User: My target is a DinB-like domain-containing protein from Chloroflexota: MSLTTRIQAIKDNLNQSQQYLNTILEQVDNRWETPVYSDGAAWNVRQLLIHLSVADKGMLGQIQRIVAGEEGVPEDFDLERYNRRSVEKRETMTVEEARAAIENAHQEILQWLDNIEDESVLDLEGRHGSLNIMTIEQILIIIGNHKRDHAKDIAKALNIE

The starting minibinder has 63 residues: MTLQELLKEIQDLIILSYINYLGPGRAKVTLINKKGKEKEFYVKSSEDLTDEEIEDIISFVKE

Where does it sit?

Reply: Its first strand runs across target helix residues from Gln138 to His150 and reaches the loop bearing Tyr37 and Trp43. Its first helix meets target Leu131 to Ile133. All structures and binding outcomes here are computed, not measured.

User: Binder Leu16 rests against target Gln138 and Ile142, Asn20 hydrogen-bonds to target His146 and His150, and Leu22 contacts target Tyr37 and Trp43. What happens to binding with L16V, N20Q and L22S?

Reply: It probably deteriorates sharply. No reliable pose emerges. Shrinking both leucines may remove useful nonpolar surface, but the substitutions' effects cannot be separated.

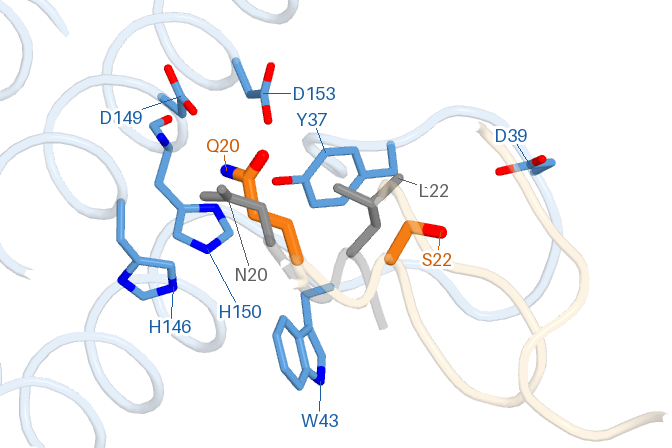
N20Q and L22S, with old side chains gray, new ones orange, and target residues including Tyr37, Trp43, His146 and His150 blue. Each close-up shows one of several predicted models, with close polar atoms joined by dashes; the description keeps to bonds found in a majority of the models.

User: Binder Leu7 grazes target Asn132. What would you expect L7N to do to binding?

Reply: Probably weaken it. Asn7 hydrogen-bonds to target Asn132, but binder Asn20 loses its bonds to both target histidines, which may outweigh the gain.

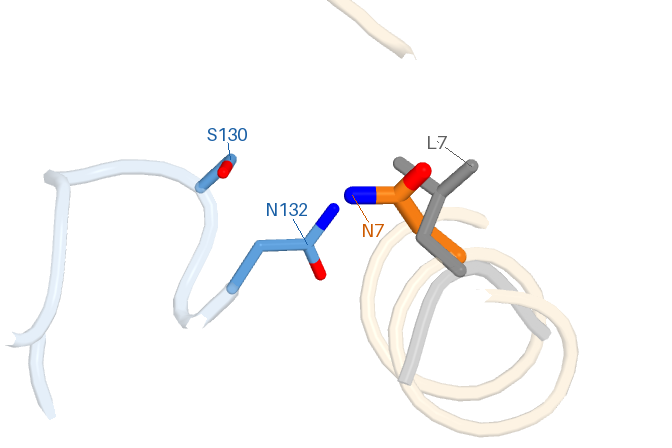
L7N with target Ser130 and Asn132.

User: Binder Thr30 just reaches target Asp149. Does T30V damage the interface?

Reply: Yes, binding likely suffers. Valine's contact is equally faint, but Asp149 trades binder Tyr18 for Asn20 and Lys28, and Asn20 loses its histidine hydrogen bonds. That rearrangement may be the cost.

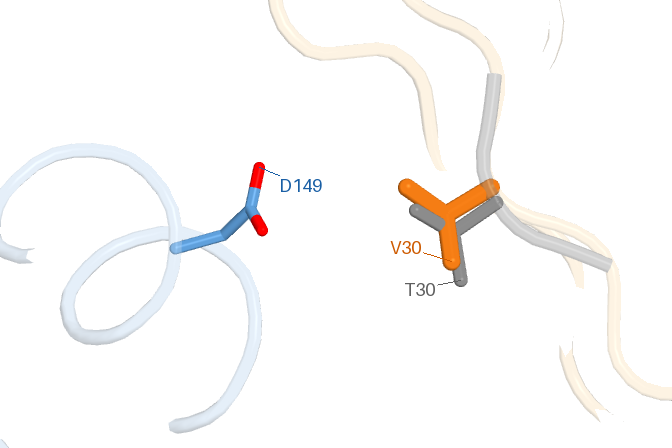
T30V with target Asp149.

User: Binder Ser17 hydrogen-bonds to target Asn132, which Leu7 grazes, while Asn20 holds the target histidines. Is predicted binding better with L7G, S17A and N20Q?

Reply: No, far worse, with no dependable placement. Glycine may loosen the helix and alanine cannot make serine's side-chain bond, though no single cause is isolated.

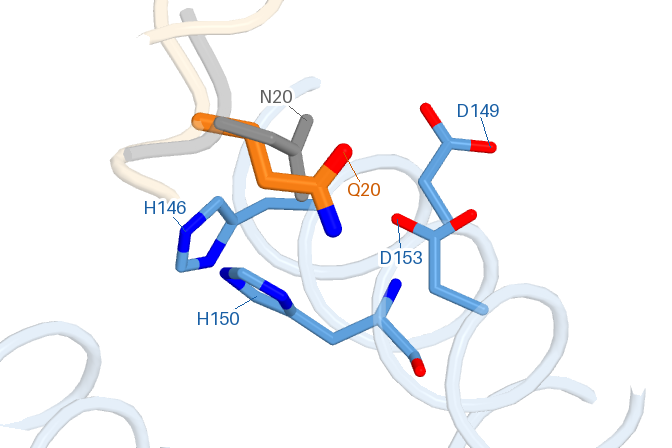
N20Q with target His146, Asp149, His150 and Asp153.

User: Binder Thr30 brushes target Asp149, and binder Val43 has no lasting target contact. Are T30V and V43A predicted to give a firmer hold on the target than the running best has?

Reply: No, the predicted hold is weaker. Neither position gains a contact, and Asp149 switches partners as with T30V alone, suggesting the same problem.

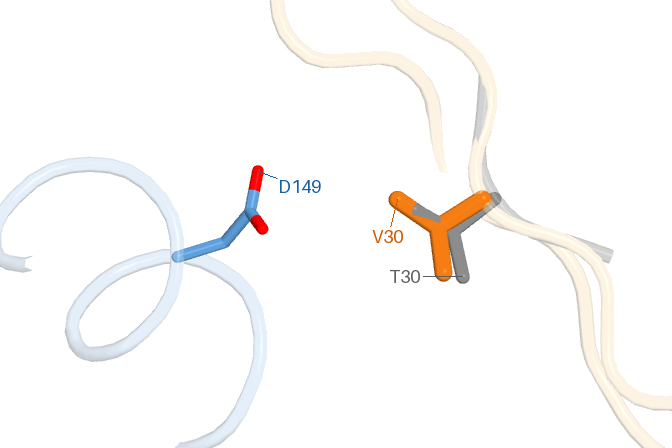
T30V beside target Asp149.

User: Binder Ile15 hydrogen-bonds through its backbone to target Gln138. What happens with I15D?

Reply: Binding probably stays level. Aspartate keeps that bond, which presumably depends little on the side chain. The starting design remains the running best.

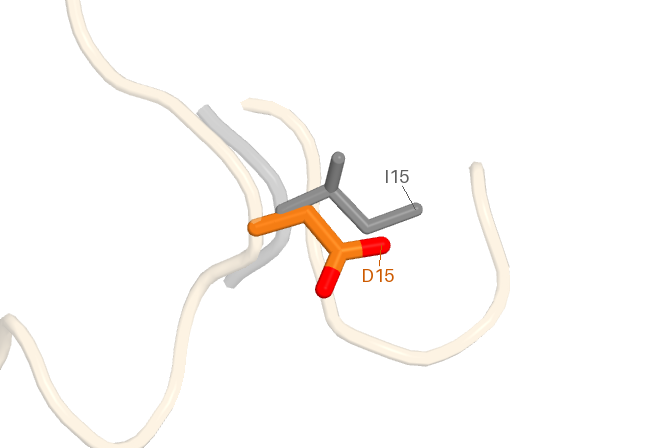
I15D, with no target residue near enough to draw.

User: Binder Ile15 bonds to target Gln138, Asn20 bonds to the target histidines, and Arg26 forms a salt bridge with target Asp39. What should I15Q, N20T and R26K do to binding?

Reply: Probably weaken it greatly. Gln15 keeps the backbone bond, but Thr20 and Lys26 touch their partners without the hydrogen bonds or salt bridge. Their shorter reach may be responsible.

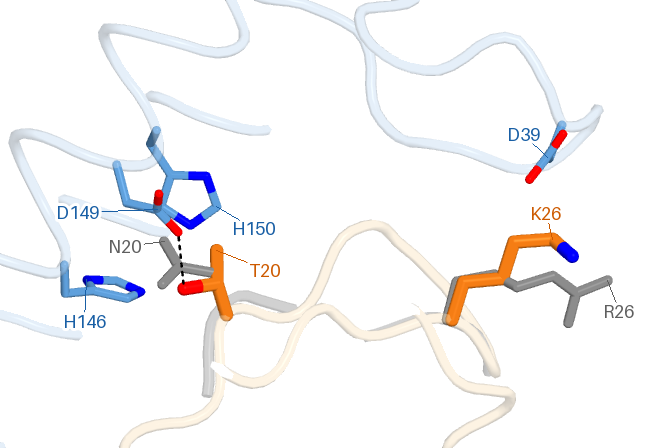
N20T and R26K with target Asp39, His146, Asp149 and His150.

User: Binder Gln11 hydrogen-bonds to target Ile133's backbone, Thr30 skims target Asp149, and binder Asp48 has no regular target partner. Do Q11G, T30V and D48E damage the interface?

Reply: Yes, binding likely suffers. Gly11 loses contact, Val30 and Glu48 add none, and Asp149 again changes partners. Either the lost bond or the rearrangement could contribute.

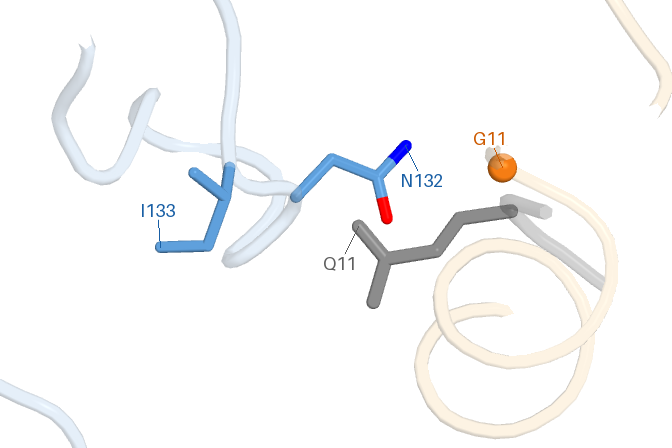
Q11G with target Asn132 and Ile133.

User: Binder Gly23 lightly touches target Ala41, Ala42 and Trp43. Is binding expected to be better with G23S?

Reply: No, far worse, and the binder finds no convincing pose. There may be no room for a side chain, or the backbone may need glycine's flexibility.

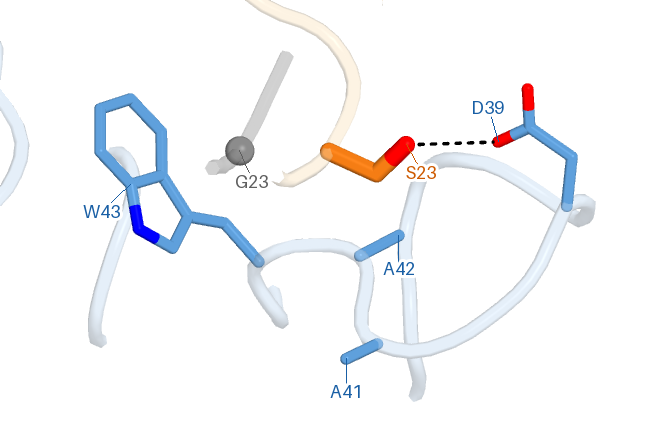
G23S with target Asp39, Ala41, Ala42 and Trp43.

User: Binder Leu7 and Thr30 graze target Asn132 and Asp149 respectively, while binder Ile14 makes no consistent contact. Are L7N, I14V and T30V expected to leave the target more firmly bound?

Reply: Yes, the predicted hold is firmer, and this design becomes the running best. The new side chains make little or no target contact. Elsewhere, binder Gln4 gains hydrogen bonds to the backbones of target Phe77 and Leu79, and binder Lys8 meets target Leu131, although binder Asn20 and Ser45 lose hydrogen bonds. The helix may settle differently. L7N and T30V each fare worse alone and I14V is untested alone, so the contacts do not fully explain this.

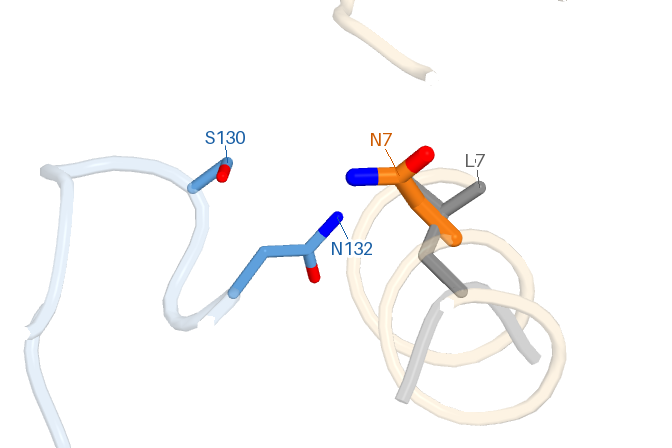
L7N beside target Ser130 and Asn132.

User: Binder Tyr21 lies against target Trp43, Leu79 and Glu80. What happens with Y21H?

Reply: Binding probably improves, and the substitution is carried forward. His21 keeps those contacts and adds a hydrogen bond to target Asn83. The smaller ring seems to preserve the packing while placing a nitrogen within bonding reach.

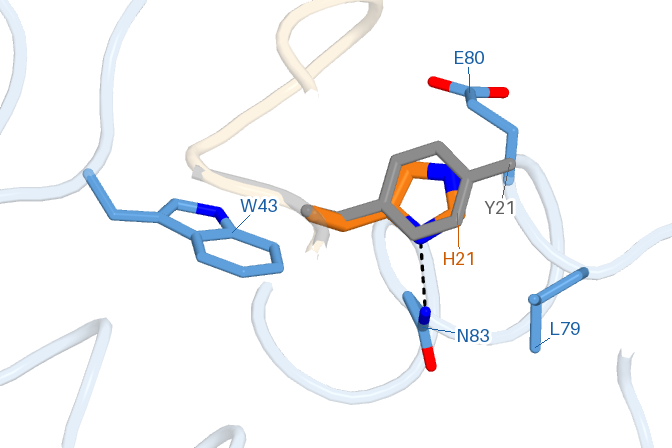
Y21H with target Trp43, Leu79, Glu80 and Asn83.

User: Binder Gln4 contacts target Phe77, Leu79 and Leu131. Binder Tyr18 lies on target Ile142 and Asn145 and hydrogen-bonds to Asp149, while binder Lys28 pairs with target Asp153. What would Q4G, Y18M and K28L do to binding?

Reply: Probably weaken it greatly. Gly4 and Leu28 lose contact, Met18 reaches target His146 but lacks the Asp149 bond, and the pose shifts. Removing several polar anchors together plausibly lets the binder slide.

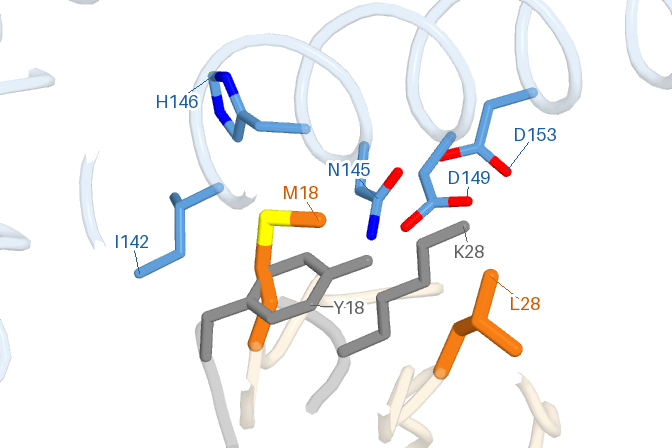
Y18M and K28L with target Ile142, Asn145, His146, Asp149 and Asp153.

User: Binder Gln11 touches target Asn132 and bonds to Ile133, while binder His21 bonds to target Asn83. Do Q11E and H21Y damage the interface?

Reply: Yes, binding likely suffers badly. Glu11 loses contact, perhaps because glutamate cannot donate glutamine's hydrogen bond. Tyr21 keeps target Trp43 and Glu80 but loses Leu79 and Asn83, so both substitutions may contribute.

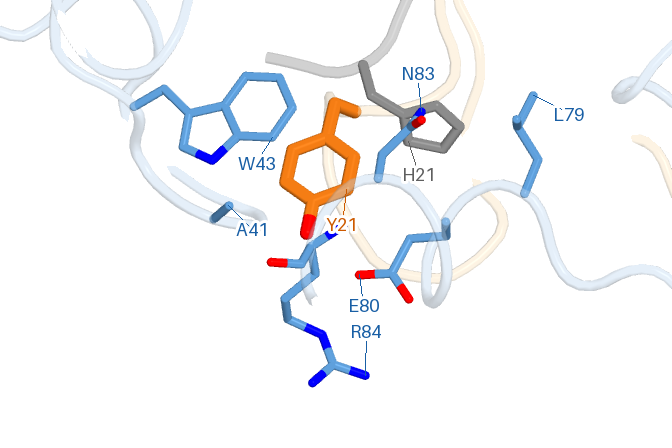
H21Y with target residues including Trp43, Leu79, Glu80 and Asn83.

User: Binder Leu22 touches target Tyr37 and bonds backbone to backbone with Trp43, while binder Pro24 rests on target Trp43 and Arg84. Is predicted binding better with L22V and P24I?

Reply: No, far worse. Both new residues make only glancing contacts, and the backbone bond disappears. Side chains branching close to the backbone, along with the loss of proline's rigidity, may reshape this segment.

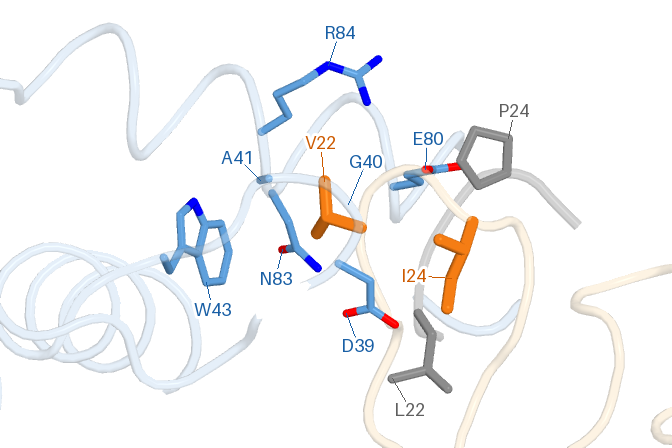
L22V and P24I, with the old binder laid onto the new pose, near target Asp39, Gly40, Trp43 and Glu80.

User: Binder Leu16 covers target Gln138 and Ile142, Tyr18 bonds to target Asp149, and Arg26 pairs with target Asp39. Are L16F, Y18R and R26W expected to give a firmer hold than the running best?

Reply: No, the predicted hold is much weaker. Arg18 gains a salt bridge to Asp149, but Phe16 loses contact, and Trp26 lies against target Tyr37 and Asp39 without a charge to pair. The new bridge apparently cannot offset the losses.

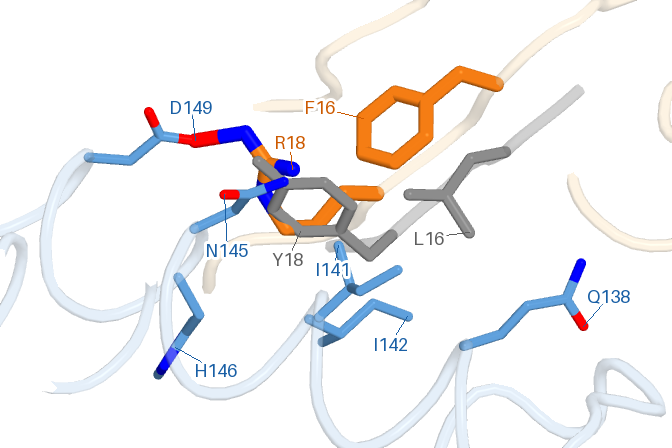
Y18R and L16F with target residues including Gln138, Ile142, Asn145 and Asp149.

User: Binder Tyr18 spans target Ile142, Asn145 and Asp149. What happens with Y18L alone?

Reply: Binding probably deteriorates sharply, with no trustworthy pose. Leucine has neither the flat ring nor the hydroxyl, suggesting that tyrosine's combination of packing and hydrogen bonding anchors this strand.

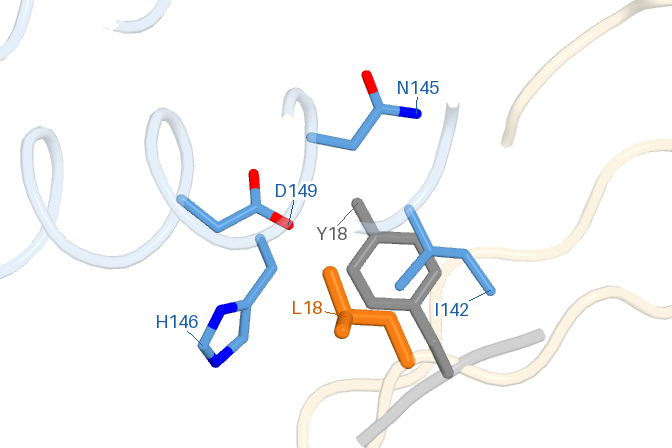
Y18L with target Ile142, Asn145, His146 and Asp149.

User: Binder Asn20 now lies against target His146 and His150 and bonds to Asp149, while binder Pro24 meets target Trp43 and Arg84. What would you expect N20L and P24Y to do to binding?

Reply: Probably strengthen it, and both are kept. Leu20 nestles against His146, Asp149 and His150, and Tyr24 covers target Ala41, Ala42 and Trp43. Binder Glu38 gains a salt bridge to target Arg148, though binder Gln4, Asn7 and Ser17 lose hydrogen bonds. Burying more nonpolar surface may compensate, but neither substitution can be credited alone.

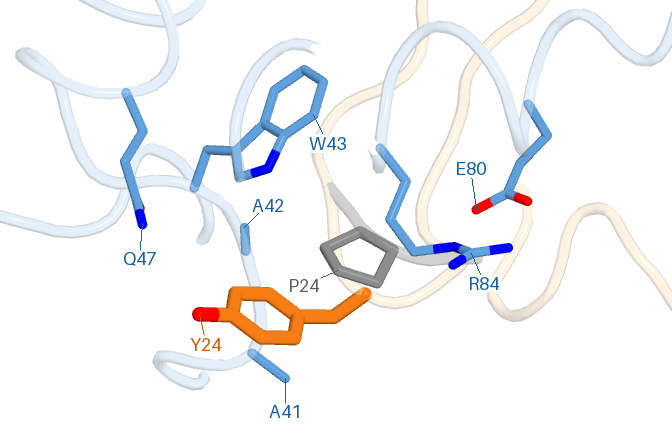
P24Y with target residues including Ala41, Ala42, Trp43 and Arg84.

User: Which design is best overall?

Reply: The one carrying L7N, I14V, N20L, Y21H, P24Y and T30V: MTLQELNKEIQDLVILSYILHLGYGRAKVVLINKKGKEKEFYVKSSEDLTDEEIEDIISFVKE

Its interface is modelled with confidence, and it is predicted to bind far better than the start.

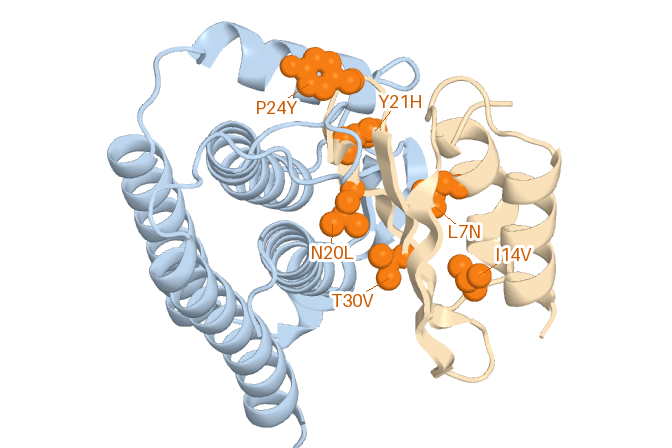
The final complex, with the target pale blue, the binder pale orange, and side chains that differ from the start as orange spheres.

User: What does this target want from a binder?

Reply: The predictions favor a closely fitted first strand. The clearest evidence supports binder Tyr18 bonding to target Asp149, His21 reaching target Asn83, and glycine at binder position 23. Leu20 against the target histidines and aromatic Tyr24 against target Trp43 are favored as a pair, while binder Asn7, Val14 and Val30 are supported only as a group.

Less directly, the predictions favor keeping the binder's leucines at 16 and 22, hydrogen-bonding glutamines at 4 and 11, and positive Arg26 and Lys28 opposite target Asp39 and Asp153. They argue against replacing Tyr18, enlarging Gly23, disturbing the backbone bond to target Trp43, or removing those salt bridges.